Biochemist: The target is bifunctional adenosylcobalamin biosynthesis protein from Alphaproteobacteria.

Target sequence: MCHFGMAKSILITGGARSGKSLFAERSIAKMGGAPTYIATARPQDDEMDVRIAAHKARRGAEWGLVEEPLDLIGALRASDTGPRLVDCLTLWLTNLMLAEADWRAAVDEVAGVLPTLDHPVVFVTNEVGLGIVPANALARRFRDAAGTVNQTIADAADEVFLVVAGQPLKVKPGAA

Starting binder: MDKKFVEALRVALNKFRKRAKKMFENGDVEYESEDDYIDDRLGFVLNGDISEEELEEAKKEYQ

Backbone model:
């Protein structure tokens, strides 16, 4: 059975200032429909209207905004009327850890629902493992968890890109 | 997830948030938003952005 026309899932990773967010926005723009930006950063109480206005000014009025630091599945299902940009998995992991949630189970659940979505989703995340590994146990443990999140989502996603100096490299599907 | 790790992560995140807020108050606009800065720092967690003293406090709580 051909799965042509099913929702596409994409993971975009890259370093700081790599252009990964711009590439994600451009990828969503090519998909058509009414896009939704799913922000995983915790909102600031006294500046919500300002943040909403800034997002609309940057991305245009056609983009919806969902601020959801924890329940990513709920955000994905509620916005399954068009393509979604999830920004970002790294902050989402941090939120889960601070809430003392079972982050591994949460990641597995997100990976499991991707095939059930009707519309595309693009995840933005940080590339881990390209820098010097710190001796610090905290940093290693966080880096290991972030690596697990990225691998779990990448395994479930249809495509994976690494953005370097504004240039996307398609890692999945890959030649090898 | 143990409580010591969670508190160490909280210390690190609070440091990043404080640094981000100070950057934006001073007009340092290398990043588009405070969240972009925090996301970047989380990608390199503790890559020199936490003092050795702050790290030692977190490690005591982590162990």

Every structure and outcome here is a model's prediction, not an experimental measurement.

What does the first trial, E32N, do?

Structural biologist: The prediction is essentially unchanged, so the starting design stays. The substitution removes a charge from a binder loop, but neither version docks convincingly.

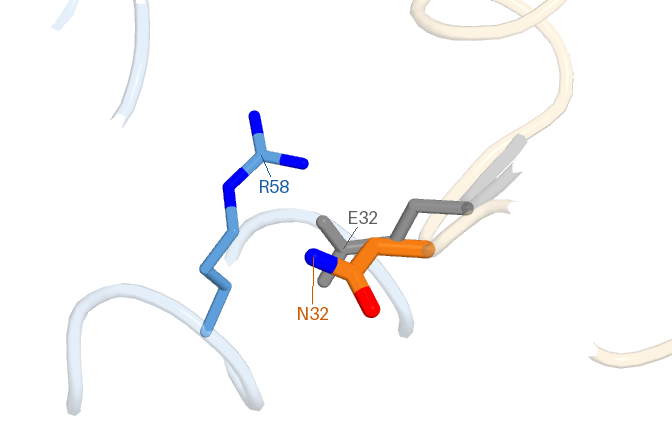
E32N near target Arg58, with the old side chain gray, the new one orange and the target blue. Dashes in these pictures mark polar contacts in a single prediction; some don't hold up in repeat predictions, and the text doesn't count them.

Biochemist: What about E34Y, in the binder's second helix?

Structural biologist: Predicted binding is far stronger, making this the best design so far. The binder now settles into a defined pose, with Tyr34 against target Ala41 and Ile52. An aromatic ring probably suits that nonpolar patch better than a charged glutamate.

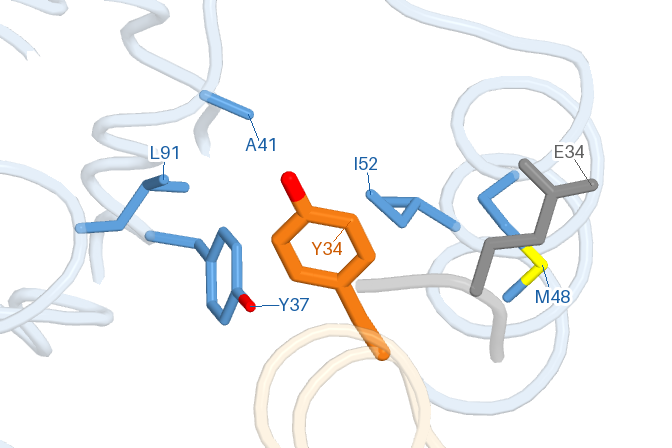
E34Y with target Tyr37, Ala41, Met48, Ile52 and Leu91.

Biochemist: And adding V6W/D39L/G48Y?

Structural biologist: The calculation strongly disfavors it, and no reliable pose remains. Binder Val6 had rested on target Leu98 and Glu100, while Gly48 grazed target Pro134. Binder Asp39 had formed a salt bridge with target Lys20 and hydrogen bonds to Asn126 and the Arg17 backbone. Leucine cannot supply these, though either bulky aromatic could also be responsible.

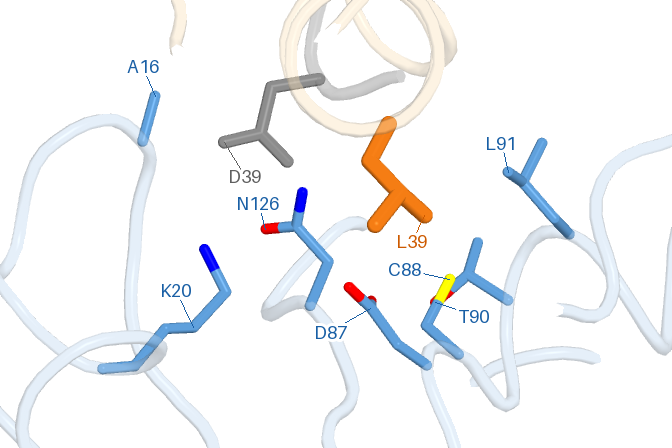
D39L with target Ala16, Lys20, Asp87 and Asn126.

Biochemist: How does D39E/E52R compare with the E34Y design?

Structural biologist: It comes out behind in the prediction. The pose shifts, and binder Glu39 loses aspartate's polar contacts, lying against target Cys88 and near the like-charged Asp87. The longer side chain may fit poorly. Binder position 52 has no lasting contact either way.

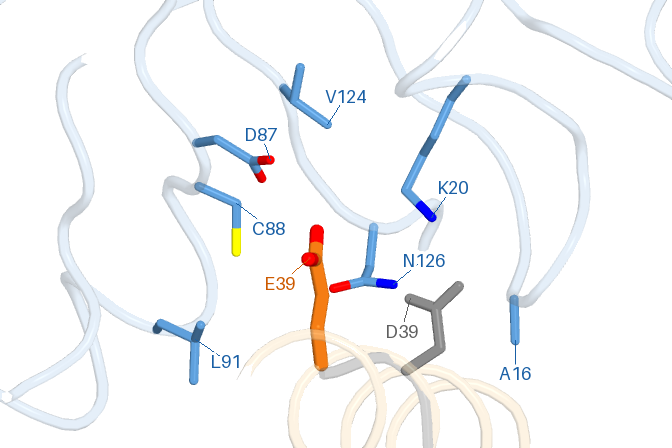
D39E with target Lys20, Asp87, Cys88 and Asn126.

Biochemist: What happens with E7L/F24L/V45L?

Structural biologist: The calculation favors it, and all three carry forward. Binder Leu45 keeps valine's contact with target Phe142 and also reaches Leu138, plausibly covering that hydrophobic surface better. Binder Leu7 stays off the target, and Leu24 only brushes target Arg51, where phenylalanine lay against both it and Met48. No substitution can be credited alone.

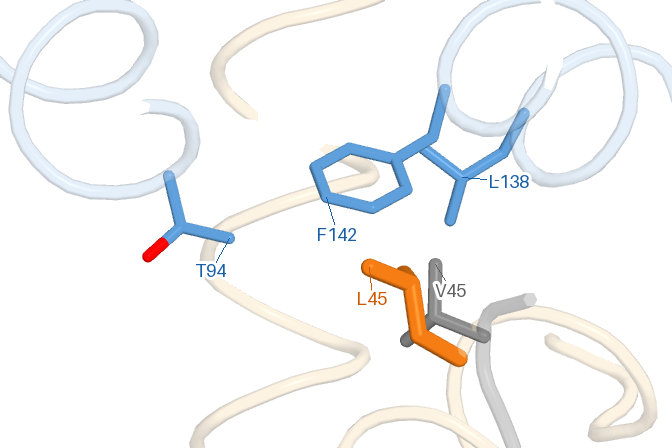
V45L with target Thr94, Leu138 and Phe142.

Biochemist: Next is K21R/Y34S/Y37V.

Structural biologist: Predicted binding is weaker, so these are dropped. Binder Arg21 gains a salt bridge to target Glu47, and Val37 meets target Asp49 and Ile52 instead of Met48. Binder Ser34 trades tyrosine's packing on target Ala41 and Leu91 for hydrogen bonds to Ser21, Lys56 and Asp87. The new polar contacts may not repay the loss of two aromatic rings.

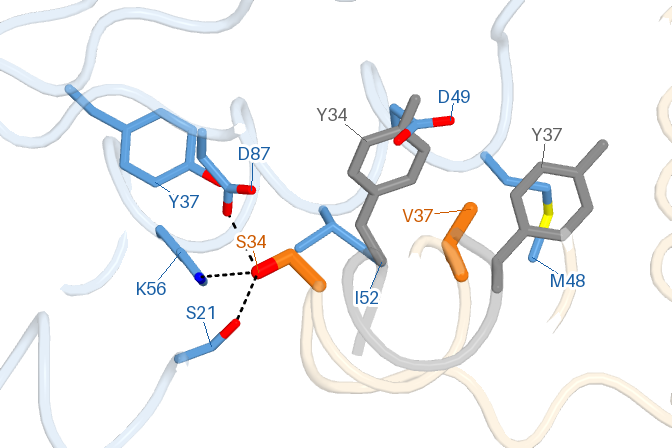
Y34S/Y37V with target Ser21, Asp49, Ile52, Lys56 and Asp87.

Biochemist: How does A8S/R41L fare?

Structural biologist: It comes out ahead in the prediction and becomes the best design so far. Binder Ser8 touches target Leu138 as alanine did, and Leu41, like arginine, only skims target Leu91. Removing a charge beside that leucine may help. Elsewhere, binder Leu46 gains packing on target Val128 and Phe142, and the Ile50 backbone hydrogen-bonds to target Asn136.

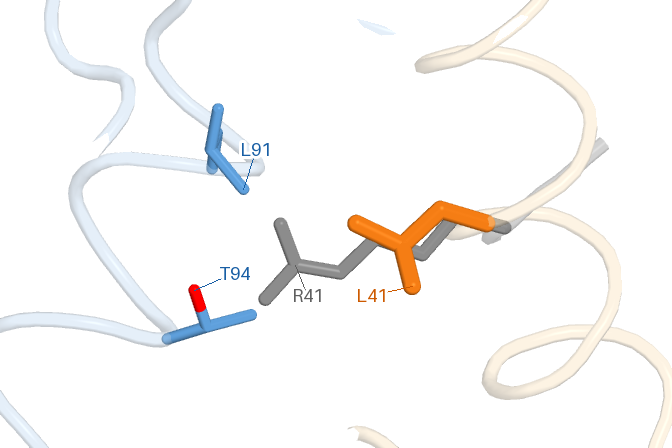
R41L with target Leu91 and Thr94.

Biochemist: And R17S/E32Y/D36W/I50N?

Structural biologist: That falls far behind in the prediction, and the pose moves. Binder Trp36 still lies against target Arg17 but loses aspartate's salt bridge and backbone hydrogen bond. Binder Asp40 loses its salt bridge to that arginine too, and position 50 its hydrogen bond to target Asn136. Binder positions 17 and 32 contribute little contact either way. Leaving the target's arginine without acidic partners is a plausible cost.

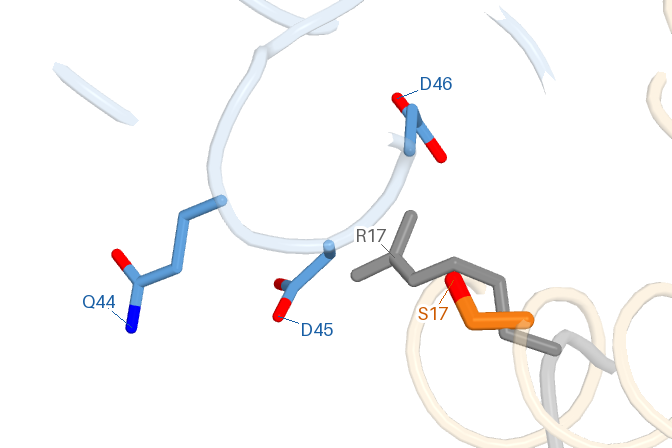
R17S with target Gln44, Asp45 and Asp46.

Biochemist: What does V29I/E57K change?

Structural biologist: The prediction stays about level, and neither is kept. These binder positions, in a loop and the third helix, have no persistent target contact before or after.

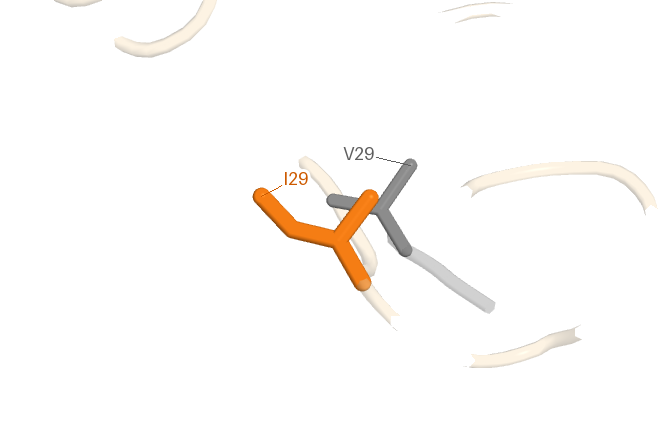
V29I, with no target residue close enough to draw.

Biochemist: What about L42N alone?

Structural biologist: Predicted binding is far weaker, with no dependable pose left. Binder Leu42, in the second helix, had packed against target Thr90 and Leu91. In this sequence, a polar amide apparently cannot stand in for that packing.

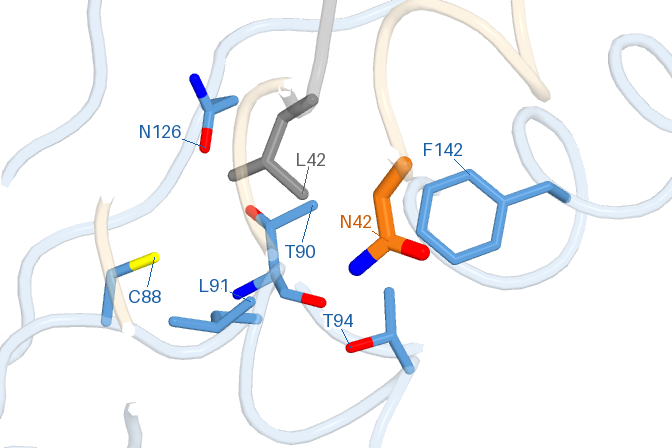
L42N with target Thr90, Leu91, Asn126 and Phe142.

Biochemist: How about F5I/D39E?

Structural biologist: The calculation disfavors it. Binder Ile5 keeps phenylalanine's contacts with target Leu138 and Arg141 but exchanges Met97 for Ala137, and binder Asp2 loses its salt bridge to Arg141. This time Glu39 retains the links to target Lys20 and Asn126, so the cost may lie with the missing ring. Still, both variants containing Glu39 trail.

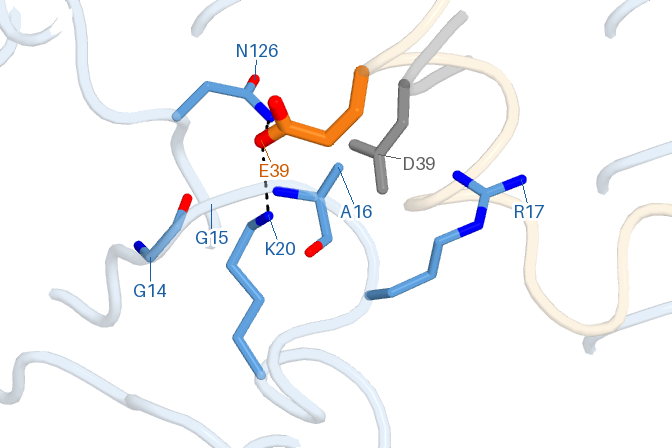
D39E with target Gly15, Ala16, Lys20 and Asn126.

Biochemist: And K3V/F5L/A12E/D35E?

Structural biologist: It is heavily disfavored by the calculation. Binder Val3 loses lysine's salt bridge to target Glu100, and Glu12 loses alanine's light touch on target Leu138. Binder Leu5 keeps target Met97 but trades Leu138 and Arg141 for Phe142. Binder Glu35 gains salt bridges to target Arg58 and Arg59, yet gives up the hydrogen bond to Ser21 and remains near acidic Glu25 and Asp87. Disturbed packing along the binder's first helix may outweigh the gains.

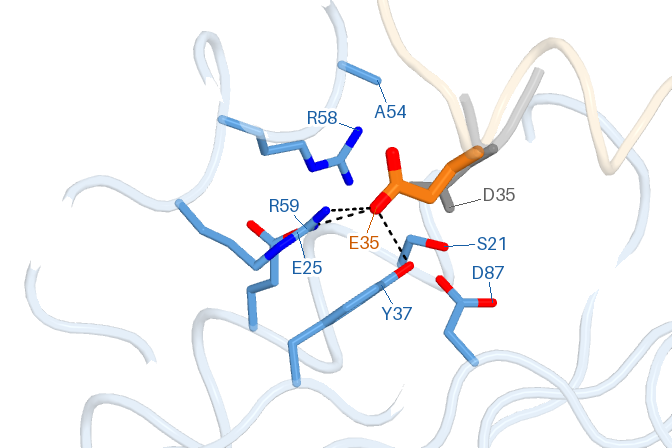
D35E with target Ser21, Glu25, Arg58, Arg59 and Asp87.

Biochemist: What comes of R10Q/G48L?

Structural biologist: Predicted binding is much the same, so the best design so far stands. Binder Gln10 sits more closely on target Leu98 than arginine did. Binder Leu48 only grazes target Asn136 and Leu138, so its extra bulk seems to add little over glycine.

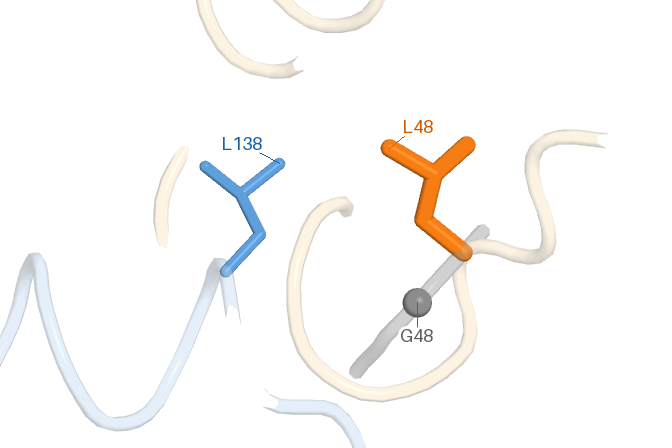
G48L with target Leu138.

Biochemist: What about R10K/N14F/L41M/L42N?

Structural biologist: Predicted binding is stronger, and all four carry forward. Binder Lys10 rests more fully on target Leu98, Phe14 makes no stable contact, and Met41 skims target Leu91 as leucine did. Binder Asn42 keeps target Thr90, gives up Leu91 and hydrogen-bonds to Asn126. Since L42N alone was strongly disfavored, its effect evidently depends on the accompanying substitutions. The contacts don't reveal how.

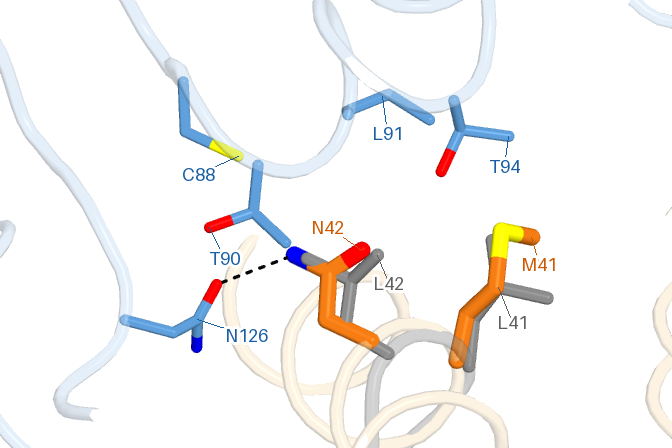
L41M/L42N with target Thr90, Leu91, Thr94 and Asn126.

Biochemist: How does Y37I/D39W do on that design?

Structural biologist: It comes out far behind in the prediction. Binder Ile37 keeps tyrosine's contact with target Ile52 and adds Met48. Binder Trp39 still touches target Ala16 but loses the Lys20 salt bridge and Asn126 hydrogen bond. That polar site probably suits a small acid, although position 39 is never changed alone.

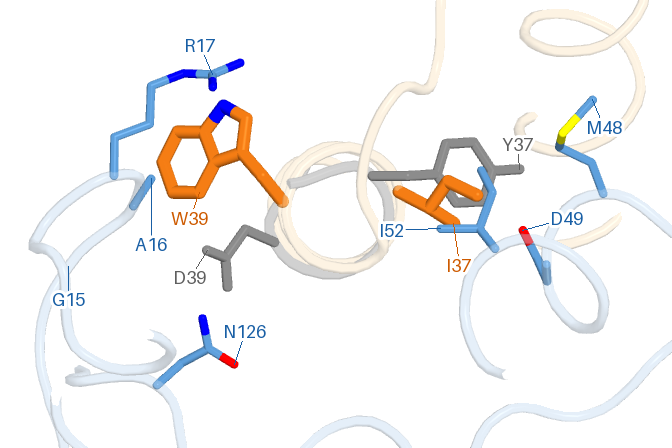
Y37I/D39W with target Ala16, Met48, Ile52 and Asn126.

Biochemist: And K15V/D28E?

Structural biologist: Predicted binding is much weaker, though neither binder position holds a target contact before or after. Elsewhere, binder Ile50 and Glu52 lose their hold on target Asn136 and Ala137. An effect on the binder's own shape is possible, but the local contacts offer no explanation.

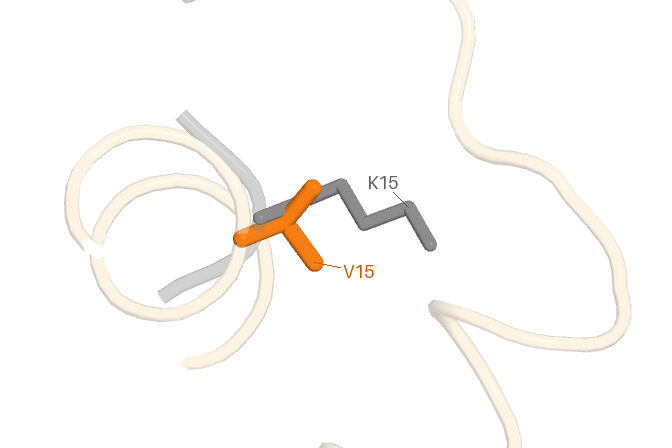
K15V, with no target residue near enough to show.

Biochemist: Which design is best overall?

Structural biologist: The one combining E7L/A8S/R10K/N14F/F24L/E34Y/R41M/L42N/V45L. It comes out far ahead of the start in the prediction, with a confidently modelled interface.

Final binder: MDKKFVLSLKVALFKFRKRAKKMLENGDVEYESYDDYIDDMNGFLLNGDISEEELEEAKKEYQ

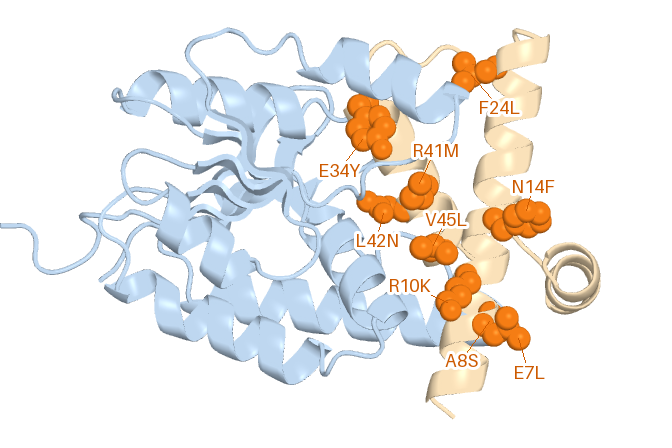
The final complex, with the target pale blue, the binder pale orange and side chains differing from the start as orange spheres.

Biochemist: So what does this target want from a binder?

Structural biologist: The predictions favor hydrophobic packing around a cluster of acids. Tyrosine at binder position 34, against target Ala41, Ile52 and Lys56, is the only gain isolated to one substitution. Binder Tyr37 joins it on Ile52, and Ile38 covers target Leu91. From the binder's first helix, Phe5, Leu9 and Leu13 cover the surface formed by target Met97, Leu98 and Leu138, while binder Leu45 and Leu46 meet target Phe142.

Among polar contacts, the predictions favor binder Asp39 for target Lys20 and Asn126, Asp36 and Asp40 for target Arg17, and Asp35 for target Ser21, despite acidic neighbors. Binder Asn42 also reaches Asn126, but is favored only alongside R10K/N14F/L41M.

They argue against enlarging or neutralizing the aspartates at binder positions 35, 36 and 39, or removing the rings at 5, 34 and 37, though that evidence comes from combined substitutions. Even positions away from the target cannot be assumed free to change.